The target was a macro domain-containing protein from Enterobacterales, and the starting design was a helical minibinder of 63 residues.

Target sequence: MSSLISYHIGDASIPIHNSTIIIHIVNNCGKWGEGFVISLSKRFPITKDSYLSWFKSGFNMGDVQFLSVDDENRIFVANMLAQNGIKKSVKDSKKYICYDSLENCLSEVSDFALKERLVVQLPMIGSGLGGGDWDTILFIIIKKLSYNKIRCHIFKLS

Starting design: MKLTPEEIFEQLEKLIENAPEDQREVLRELIDVAKHKIFRDSDDKEDKRRVVELLQEIFDELA

The predicted pose of the binder on its target:
């Protein structure tokens, strides 16, 4: 276990430290209705509003929208555009996560977190609704964040 | 240079011993996760290729 990755049981939308960026994957379809985003937008409604405006204005896979959601405590959110499509049913096992887009997103997160002196907080991204493989996603997280000495807090629901 | 996954792991283990102390733990974790993914009995060949590709990038940086 890396000294730079901590695992938690809980809601990743609840910041556990000041000076934190909460990161998560958004789709390219303008949809904000299932999974982690529900908790996130209940806590920080600007995350959903900003995502929808971003969708309408246009974006590209691999792009990241950085938001300040609490200036006093220095809490940020990154909407990472790394999912091409949406899961269509419970039985749908298709992979919607795009690993090269996720890599680009995490490179931008790394630069932002280093510049702003932030720790990263995230749910189990990409492996649920995105259909990705968690080992692959974890490897990318370690390579893009831990390798650059960025501390990460990963949240599981159970 | 393109190595087999086994060759990459062998060479990375050697390079890790010369890496700065503060990077060695992260590099070991990268290798461990990659081994778990690559040698897992599964048919997600595209994902395995991606991990090998990323390992090759690390090797090129360290070599």
């Amino acid at each position: 276990m890396s000294s730079l990755i901590s695992y938690h049981i809980g809601d990743a939308s609840i910041p556990i430290h000041n000076s934190t960026i909460i990161i998560h994957i958004v789709n390219n379809c303008g949809k904000w209705g299932e999974g982690f985003v529900i908790s996130l937008s209940k806590r920080f409604p600007i995350t959903k509003d900003s995502y929808l405006s971003w969708f309408k204005s246009g974006f590209n896979m691999g792009d990241v929208q950085f938001l300040s959601v609490d200036d006093e405590n220095r809490i940020f959110v990154a909407n990472m555009l790394a999912q091409n499509g949406i899961k269509k049913s419970v039985k749908d096992s298709k992979k919607y996560i795009c690993y090269d887009s996720l890599e680009n997103c995490l490179s931008e997160v790394s630069d932002f977190a280093l510049k702003e002196r932030l720790v990263v907080q995230l749910p189990m991204i990409g492996s649920g609704l995105g259909g990705g493989d968690w080992d692959t996603i974890l490897f990318i997280i370690i390579k893009k964040l831990s390798y650059n000495k960025i501390r990460c807090h990963i949240f599981k629901l159970s | 240079m393109k190595l087999t996954p086994e060759e990459i792991f062998e060479q990375l283990e050697k390079l890790i011993e010369n890496a700065p102390e503060d990077q060695r733990e992260v590099l070991r974790e990268l290798i461990d996760v990659a081994k778990h993914k690559i040698f897992r009995d599964s048919d997600d060949k595209e994902d395995k290729r991606r991990v090998v590709e990323l390992l090759q990038e690390i090797f090129d940086e360290l070599a």

Every structure and every effect on binding described here was computed by a prediction model, and none was measured.

The binder lay with its second and third helices against a mostly helical face of the target. In the middle, binder Leu30, Val33, Ala34, Val51, Leu54 and Leu55 gathered around target Phe139. Toward one end, binder Val26 and Leu27 rested on target Tyr147, and binder Asp22 paired with target Lys149. At the other end, binder His36, Lys37 and Arg40 met an acidic patch formed by target Asp133 and Asp135. Along the third helix, binder Asp47, Arg50 and Glu57 made salt bridges with target Lys95, Glu103 and Lys143, respectively.

The first mutant carried V26A. Its predicted outcome was a binder far looser than the starting design. Val26, in the binder's second helix, had lain against target Ser146 and Tyr147, whereas alanine reached only the tyrosine. Small new contacts from binder Asp22 and Glu25 did not compensate. The inference was that valine's branched side chain filled a space that a lone methyl group could not.

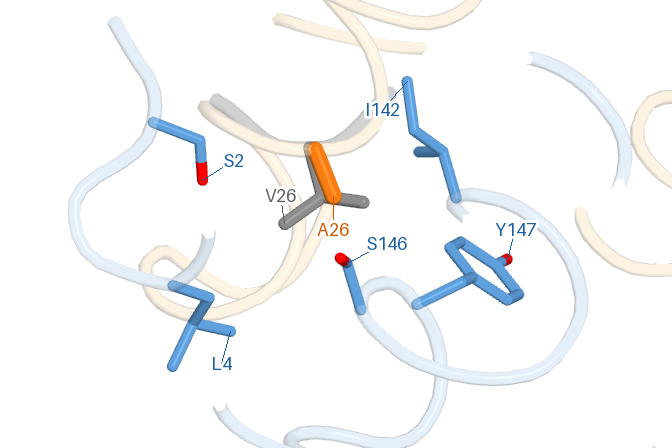
V26A near target Ser146 and Tyr147, with the old side chain in gray, the new one in orange and the target's residues in blue. Dashes in these pictures mark polar contacts in a single prediction; the discussion ignores those that don't recur across predictions.

The next edit, R40L, probably left the binder holding the target much less tightly. From the loop after the second helix, binder Arg40 had formed salt bridges with target Asp133 and Asp135. Leucine, shorter and uncharged, found no lasting contact. An exposed pair of carboxylates suits a long, positive side chain, and losing that match was the likely cause.

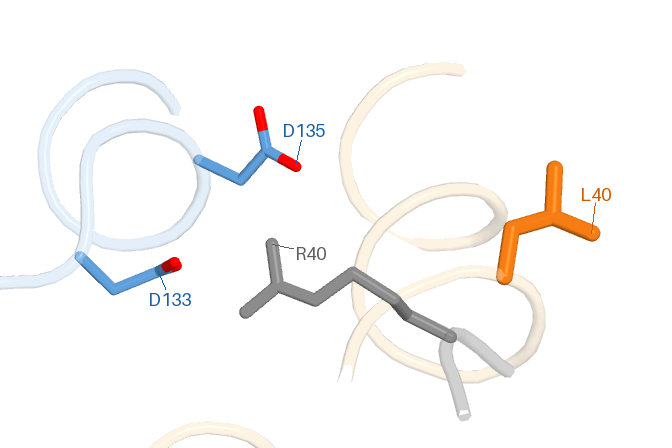
R40L with target Asp133 and Asp135.

A mutant combining V26A and R50I was expected to show far weaker binding than the starting design. Binder Val26 had touched target Ser146 and Tyr147, and binder Arg50 had paired with target Glu103. The model could not place this mutant reliably, so there were no new contacts to interpret. Since V26A had been very costly alone, the result said little about R50I.

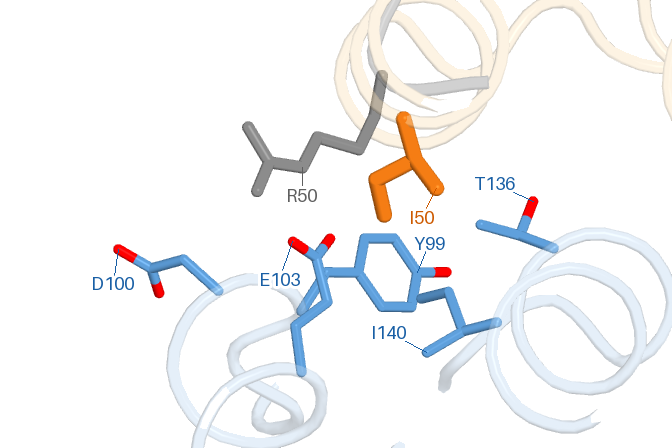
R50I, with the mutant laid onto the earlier design's pose, near target Tyr99, Asp100, Glu103 and Ile140.

According to the model, L27M with E57L probably lowered affinity for the target. Binder Leu27 had sat against target Tyr147, which the more flexible methionine only grazed. On the third helix, Leu57 gave up the glutamate's salt bridge to target Lys143 and made no stable contact in return. Binder Leu54 also slipped off that lysine. Either edit, or both, could have been responsible.

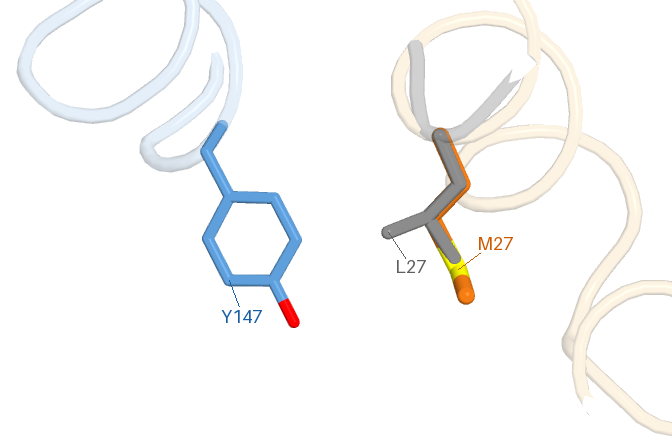
L27M beside target Tyr147.

With H36G and E61D together, predicted engagement of the target waned. Glycine removed the hydrogen bond from binder His36 to target Asp135, and it also tends to destabilize a helix. Near the end of the third helix, Asp61 gained a hydrogen bond to target Tyr147, which the glutamate had hardly reached. The glycine was the more natural suspect, but the two edits were not tested apart.

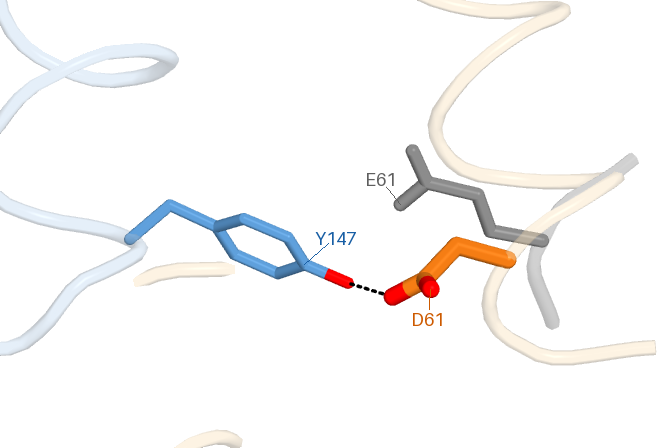
E61D beside target Tyr147.

For the binder carrying V33I and E53K, association with the target was predicted to be favored over the starting design. Isoleucine kept the contact that binder Val33 had made with target Phe139 and, being one carbon larger, also reached Leu138. On the third helix, Glu53 had lacked a regular partner, while Lys53 formed a salt bridge with target Glu103. Binder Glu57 lost its bridge to target Lys143, so that pairing seemed dispensable here.

Fuller packing and better charge matching were both plausible contributors, and neither could be credited alone. Both edits were carried forward in what became the best design so far. Some surrounding contacts shifted in this new structure, which was now the basis for comparison.

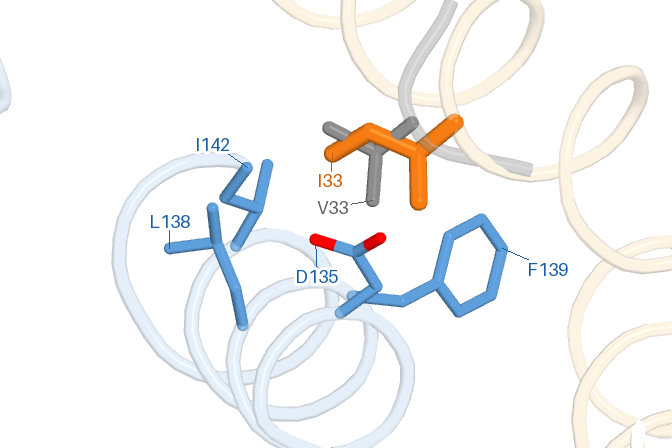
V33I among target Asp135, Leu138, Phe139 and Ile142.

Next came E46A, with a predicted outcome on par with the best design so far. Binder Glu46, early in the third helix, had paired with target Lys95 and leaned on Tyr99, and alanine did neither. A salt bridge at the rim of an interface competes with water and often adds little, which may explain the indifference. The edit was not kept.

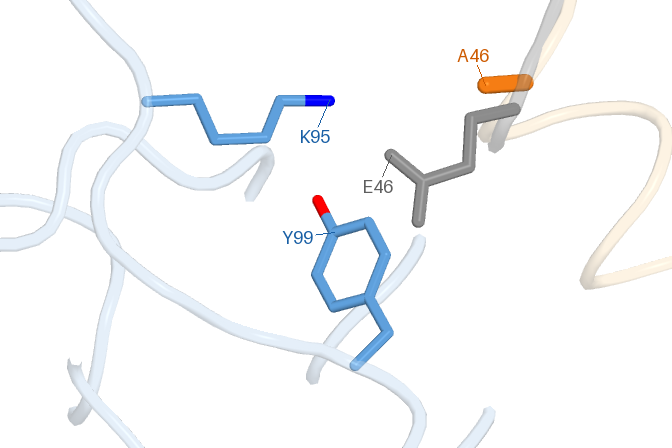
E46A with target Lys95 and Tyr99.

The pair D22W and I58Y probably left the binder gripping the target far less tightly. Trp22 traded the aspartate's salt bridge with target Lys149 for packing against that residue and Tyr147. Tyr58 also settled on Tyr147, leaving target Lys143, where the isoleucine had rested. Meanwhile, binder Leu27 lost touch with Tyr147, and binder Leu30 with Lys143. The bulky rings may have crowded out packing that already fitted, though their separate effects were unknown.

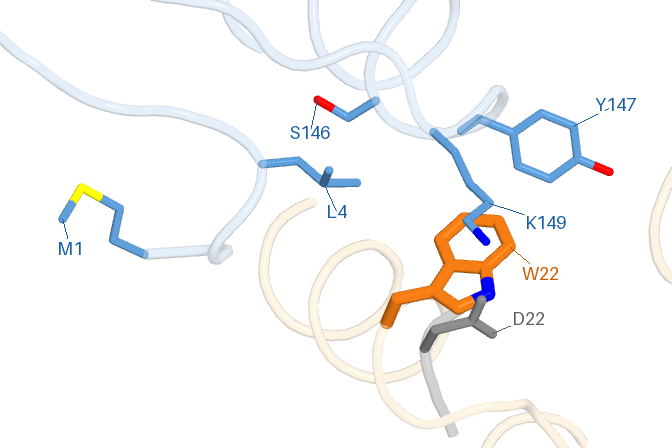
D22W near target Met1, Tyr147 and Lys149.

The E10D mutant was expected to show binding level with the best design so far. Position 10 lay in the binder's first helix, away from the interface, and neither acid engaged the target. Shortening a distant side chain while preserving its charge gave little reason for a change, and the edit was set aside.

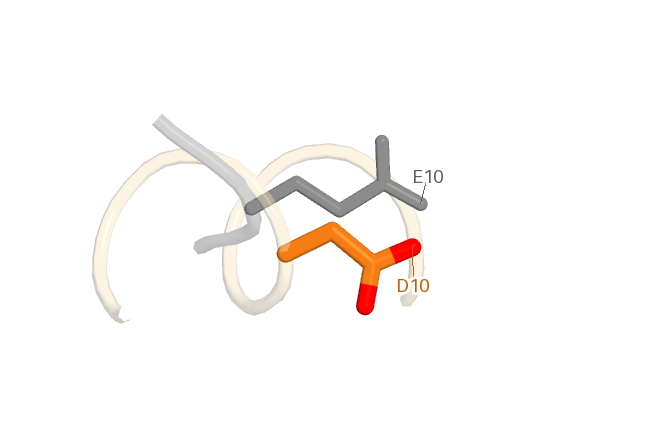
E10D, with no target residue close enough to be drawn.

In the model, L54V probably did not alter affinity for the target. Binder Leu54 had reached from the third helix to target Glu103, Phe139, Ile140 and Lys143. Valine retained Phe139 and Lys143, which suggested that a smaller hydrophobic side chain was enough to cover what mattered here. Leucine stayed in place.

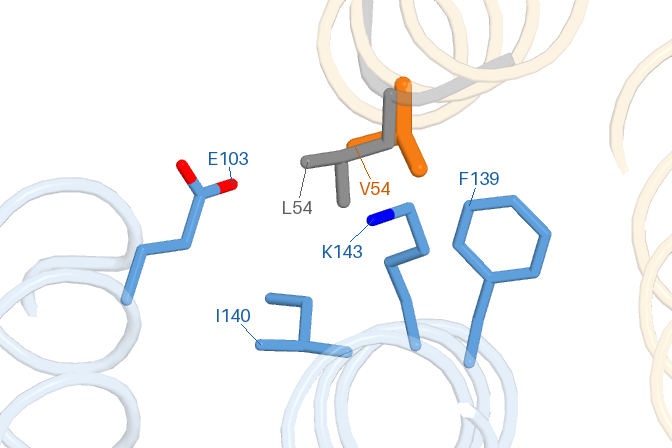
L54V among target Glu103, Phe139, Ile140 and Lys143.

When E25M and E61L were introduced together, computed engagement of the target weakened. Binder residue 25 only brushed the target's amino terminus, whether as glutamate or methionine. In the best design so far, binder Glu61 had a salt bridge to target Lys143 and a hydrogen bond to Tyr147. Leucine could form neither, although binder Glu57 took over the lysine. The contacts pointed toward position 61 without isolating it.

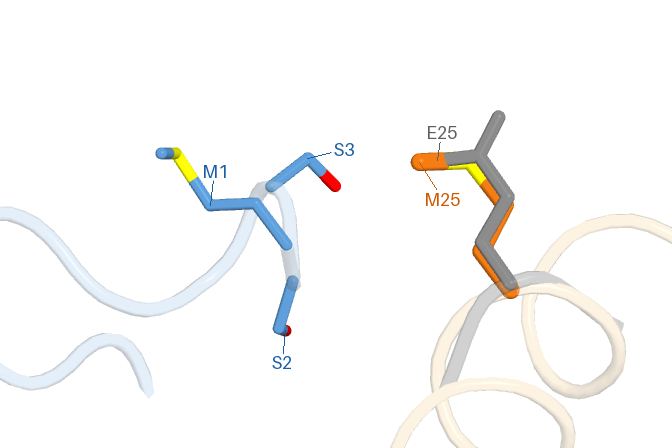
E25M near target Met1, Ser2 and Ser3.

For the binder carrying R50N, the predicted association was disfavored relative to the best design so far. Binder Arg50 had done two jobs, lying along target Tyr99 and Ile140 while pairing with Asp100 and Glu103. Asparagine kept Tyr99 and hydrogen-bonded to Glu103, but no longer reached Ile140. Binder Lys53 picked up Asp100. A short, polar side chain apparently served this partly hydrophobic surface poorly.

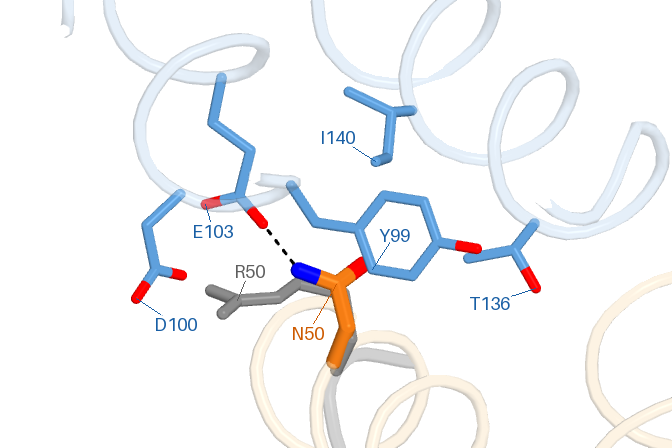
R50N among target Tyr99, Asp100, Glu103 and Ile140.

The following mutant carried R50I, and its predicted outcome was a binder tighter than the best design so far. Isoleucine also gave up the arginine's salt bridges, but unlike asparagine it packed against both target Tyr99 and Ile140. Binder Arg49 and Lys53 now paired with target Asp100. Position 50 therefore seemed to favor hydrophobic packing, with its neighbors supplying the charge.

R50I was carried forward. Its earlier appearance alongside V26A, in a design that also lacked Ile33 and Lys53, showed how little a double mutant can reveal about one of its edits.

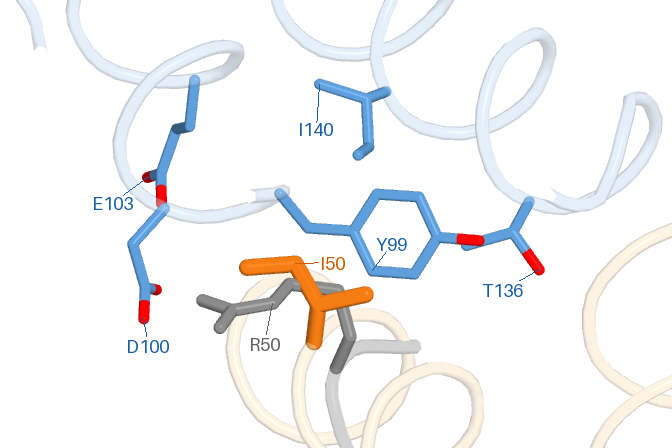
R50I among target Tyr99, Asp100, Glu103 and Ile140.

K37V probably left the binder holding the target more tightly. Binder Lys37, late in the second helix, had formed a salt bridge with target Asp133. Valine instead nestled against target Asp135, and neighboring binder His36 gained packing and a hydrogen bond with that same residue. A compact side chain may have let the helix fit more closely, while binder Arg40 still answered the charge of Asp133. This mutant became the best design so far.

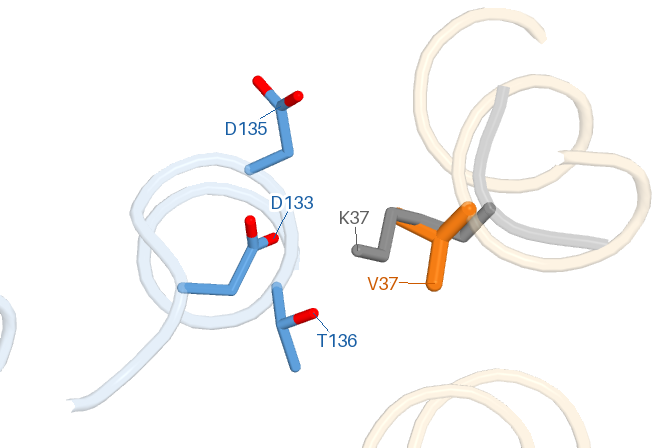
K37V near target Asp133, Asp135 and Thr136.

The mutant with L3M and D47P was expected to bind about as well as the best design so far. Binder residue 3 stayed clear of the target in either form. Proline at 47 preserved packing on target Tyr99 and Thr136, but lost the aspartate's hydrogen bonds to them and its salt bridge to Lys95. It also removed a negative charge close to target Asp133, so gains and losses may have cancelled. Neither edit was kept.

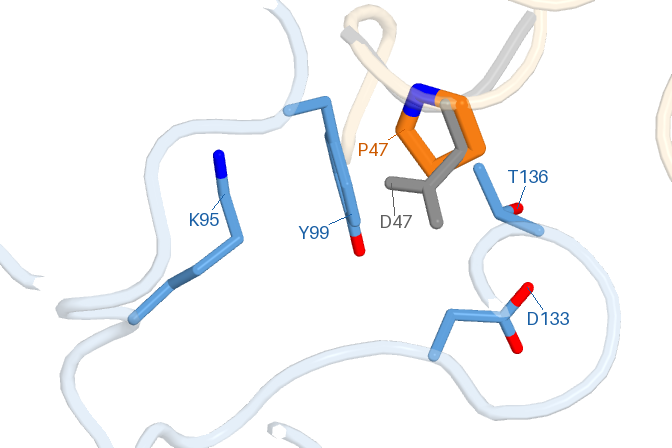
D47P among target Lys95, Tyr99, Asp133 and Thr136.

Per the model, D47P alone probably left affinity unchanged as well. Proline again lay against target Tyr99 and Thr136 without the aspartate's polar interactions, so L3M was unlikely to have masked an effect. Proline is often tolerated near the start of a helix, which may have helped here. The binder retained Asp47.

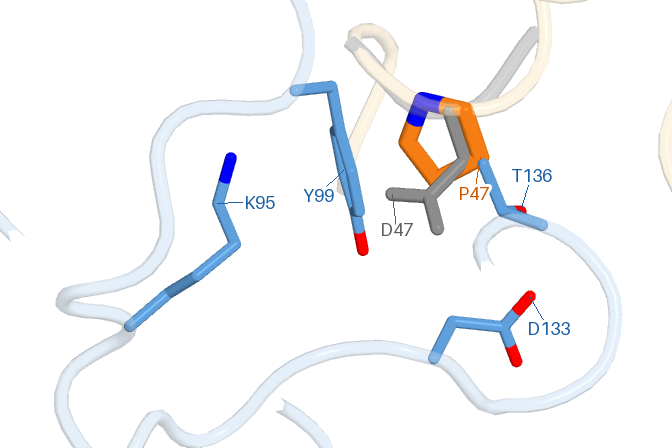
D47P as a single edit, near target Lys95, Tyr99, Asp133 and Thr136.

With L30F and R40F, predicted engagement of the target fell sharply. Binder Phe30 touched the same target residues as the leucine had, namely Phe139, Ile142 and Lys143. However, binder Gln23 lost target Tyr147 and binder Val26 lost Ser146, perhaps because the ring nudged the helix. Phe40 lost the salt bridge to target Asp133 and found no replacement. That echoed R40L, although the share due to each edit remained open.

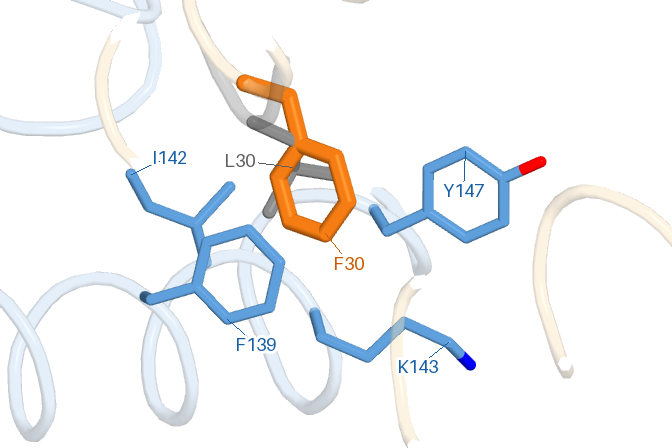
L30F among target Phe139, Ile142, Lys143 and Tyr147.

For the binder carrying Q23R, the computed association was on par with the best design so far. Binder Gln23, early in the second helix, had rested on target Tyr147. Arginine did likewise and added a hydrogen bond, while binder Asp22 lost contact with target Met1. An exposed hydrogen bond may merely replace one made to water, and the edit was not adopted.

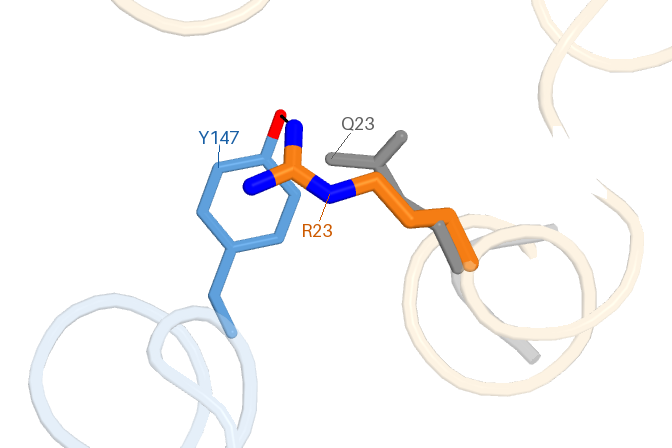
Q23R beside target Tyr147.

Then came H36R, whose predicted outcome was a binder about as tight as the best design so far. Binder His36 had packed against target Asp135 and hydrogen-bonded to it, and arginine replaced this with a salt bridge. Either side chain seemed able to satisfy the carboxylate, so histidine remained.

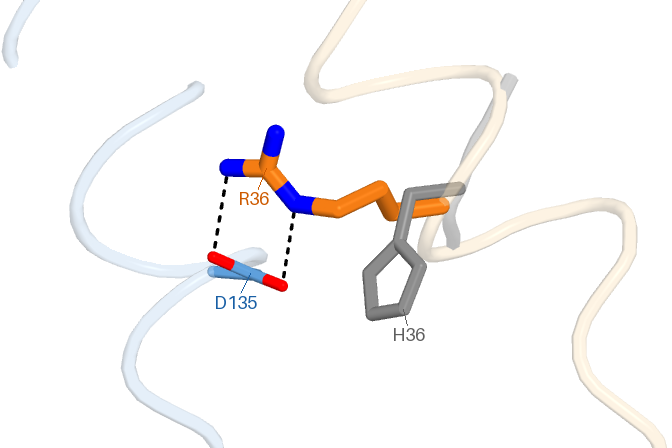
H36R beside target Asp135.

The best design overall carried V33I, K37V, R50I and E53K. It was predicted to bind far better than the starting design, with a confidently modelled interface.

Final design: MKLTPEEIFEQLEKLIENAPEDQREVLRELIDIAKHVIFRDSDDKEDKRIVVKLLQEIFDELA

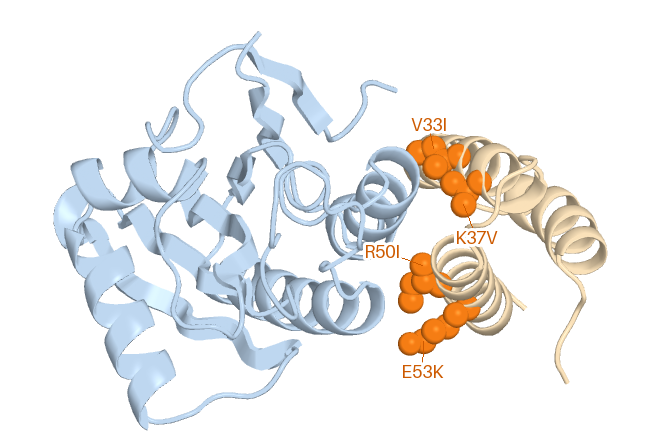
The whole final complex, with the target in pale blue, the binder in pale orange and the side chains that differ from the start as orange spheres.

The predictions favored a well-fitted hydrophobic center around target Phe139, supplied by binder Leu30, Ile33, Ala34, Val51, Leu54 and Leu55, with valine tolerated at 54. Beside it, binder Val26 and Leu27 covered the surface around target Tyr147. Compact hydrophobic side chains were also preferred at binder position 50, against target Tyr99 and Ile140, and at 37, against target Asp135.

Around that packing, the predictions favored arginine at binder position 40 for target Asp133, and histidine or arginine at 36 for target Asp135. Lysine at 53, facing target Asp100 and Glu103, and a polar residue at 61, near target Tyr147, fitted the same picture, though both were judged only in paired edits. Binder positions 3, 10, 23, 46 and 47 tolerated the substitutions tried.

The changes to avoid, on these predictions, were shrinking binder Val26, making position 40 hydrophobic and placing a short polar side chain at 50. Large aromatic rings at 22, 30 and 58, glycine at 36 and the L27M and E57L pair also called for caution, since each appeared only in a double mutant with weaker predicted binding.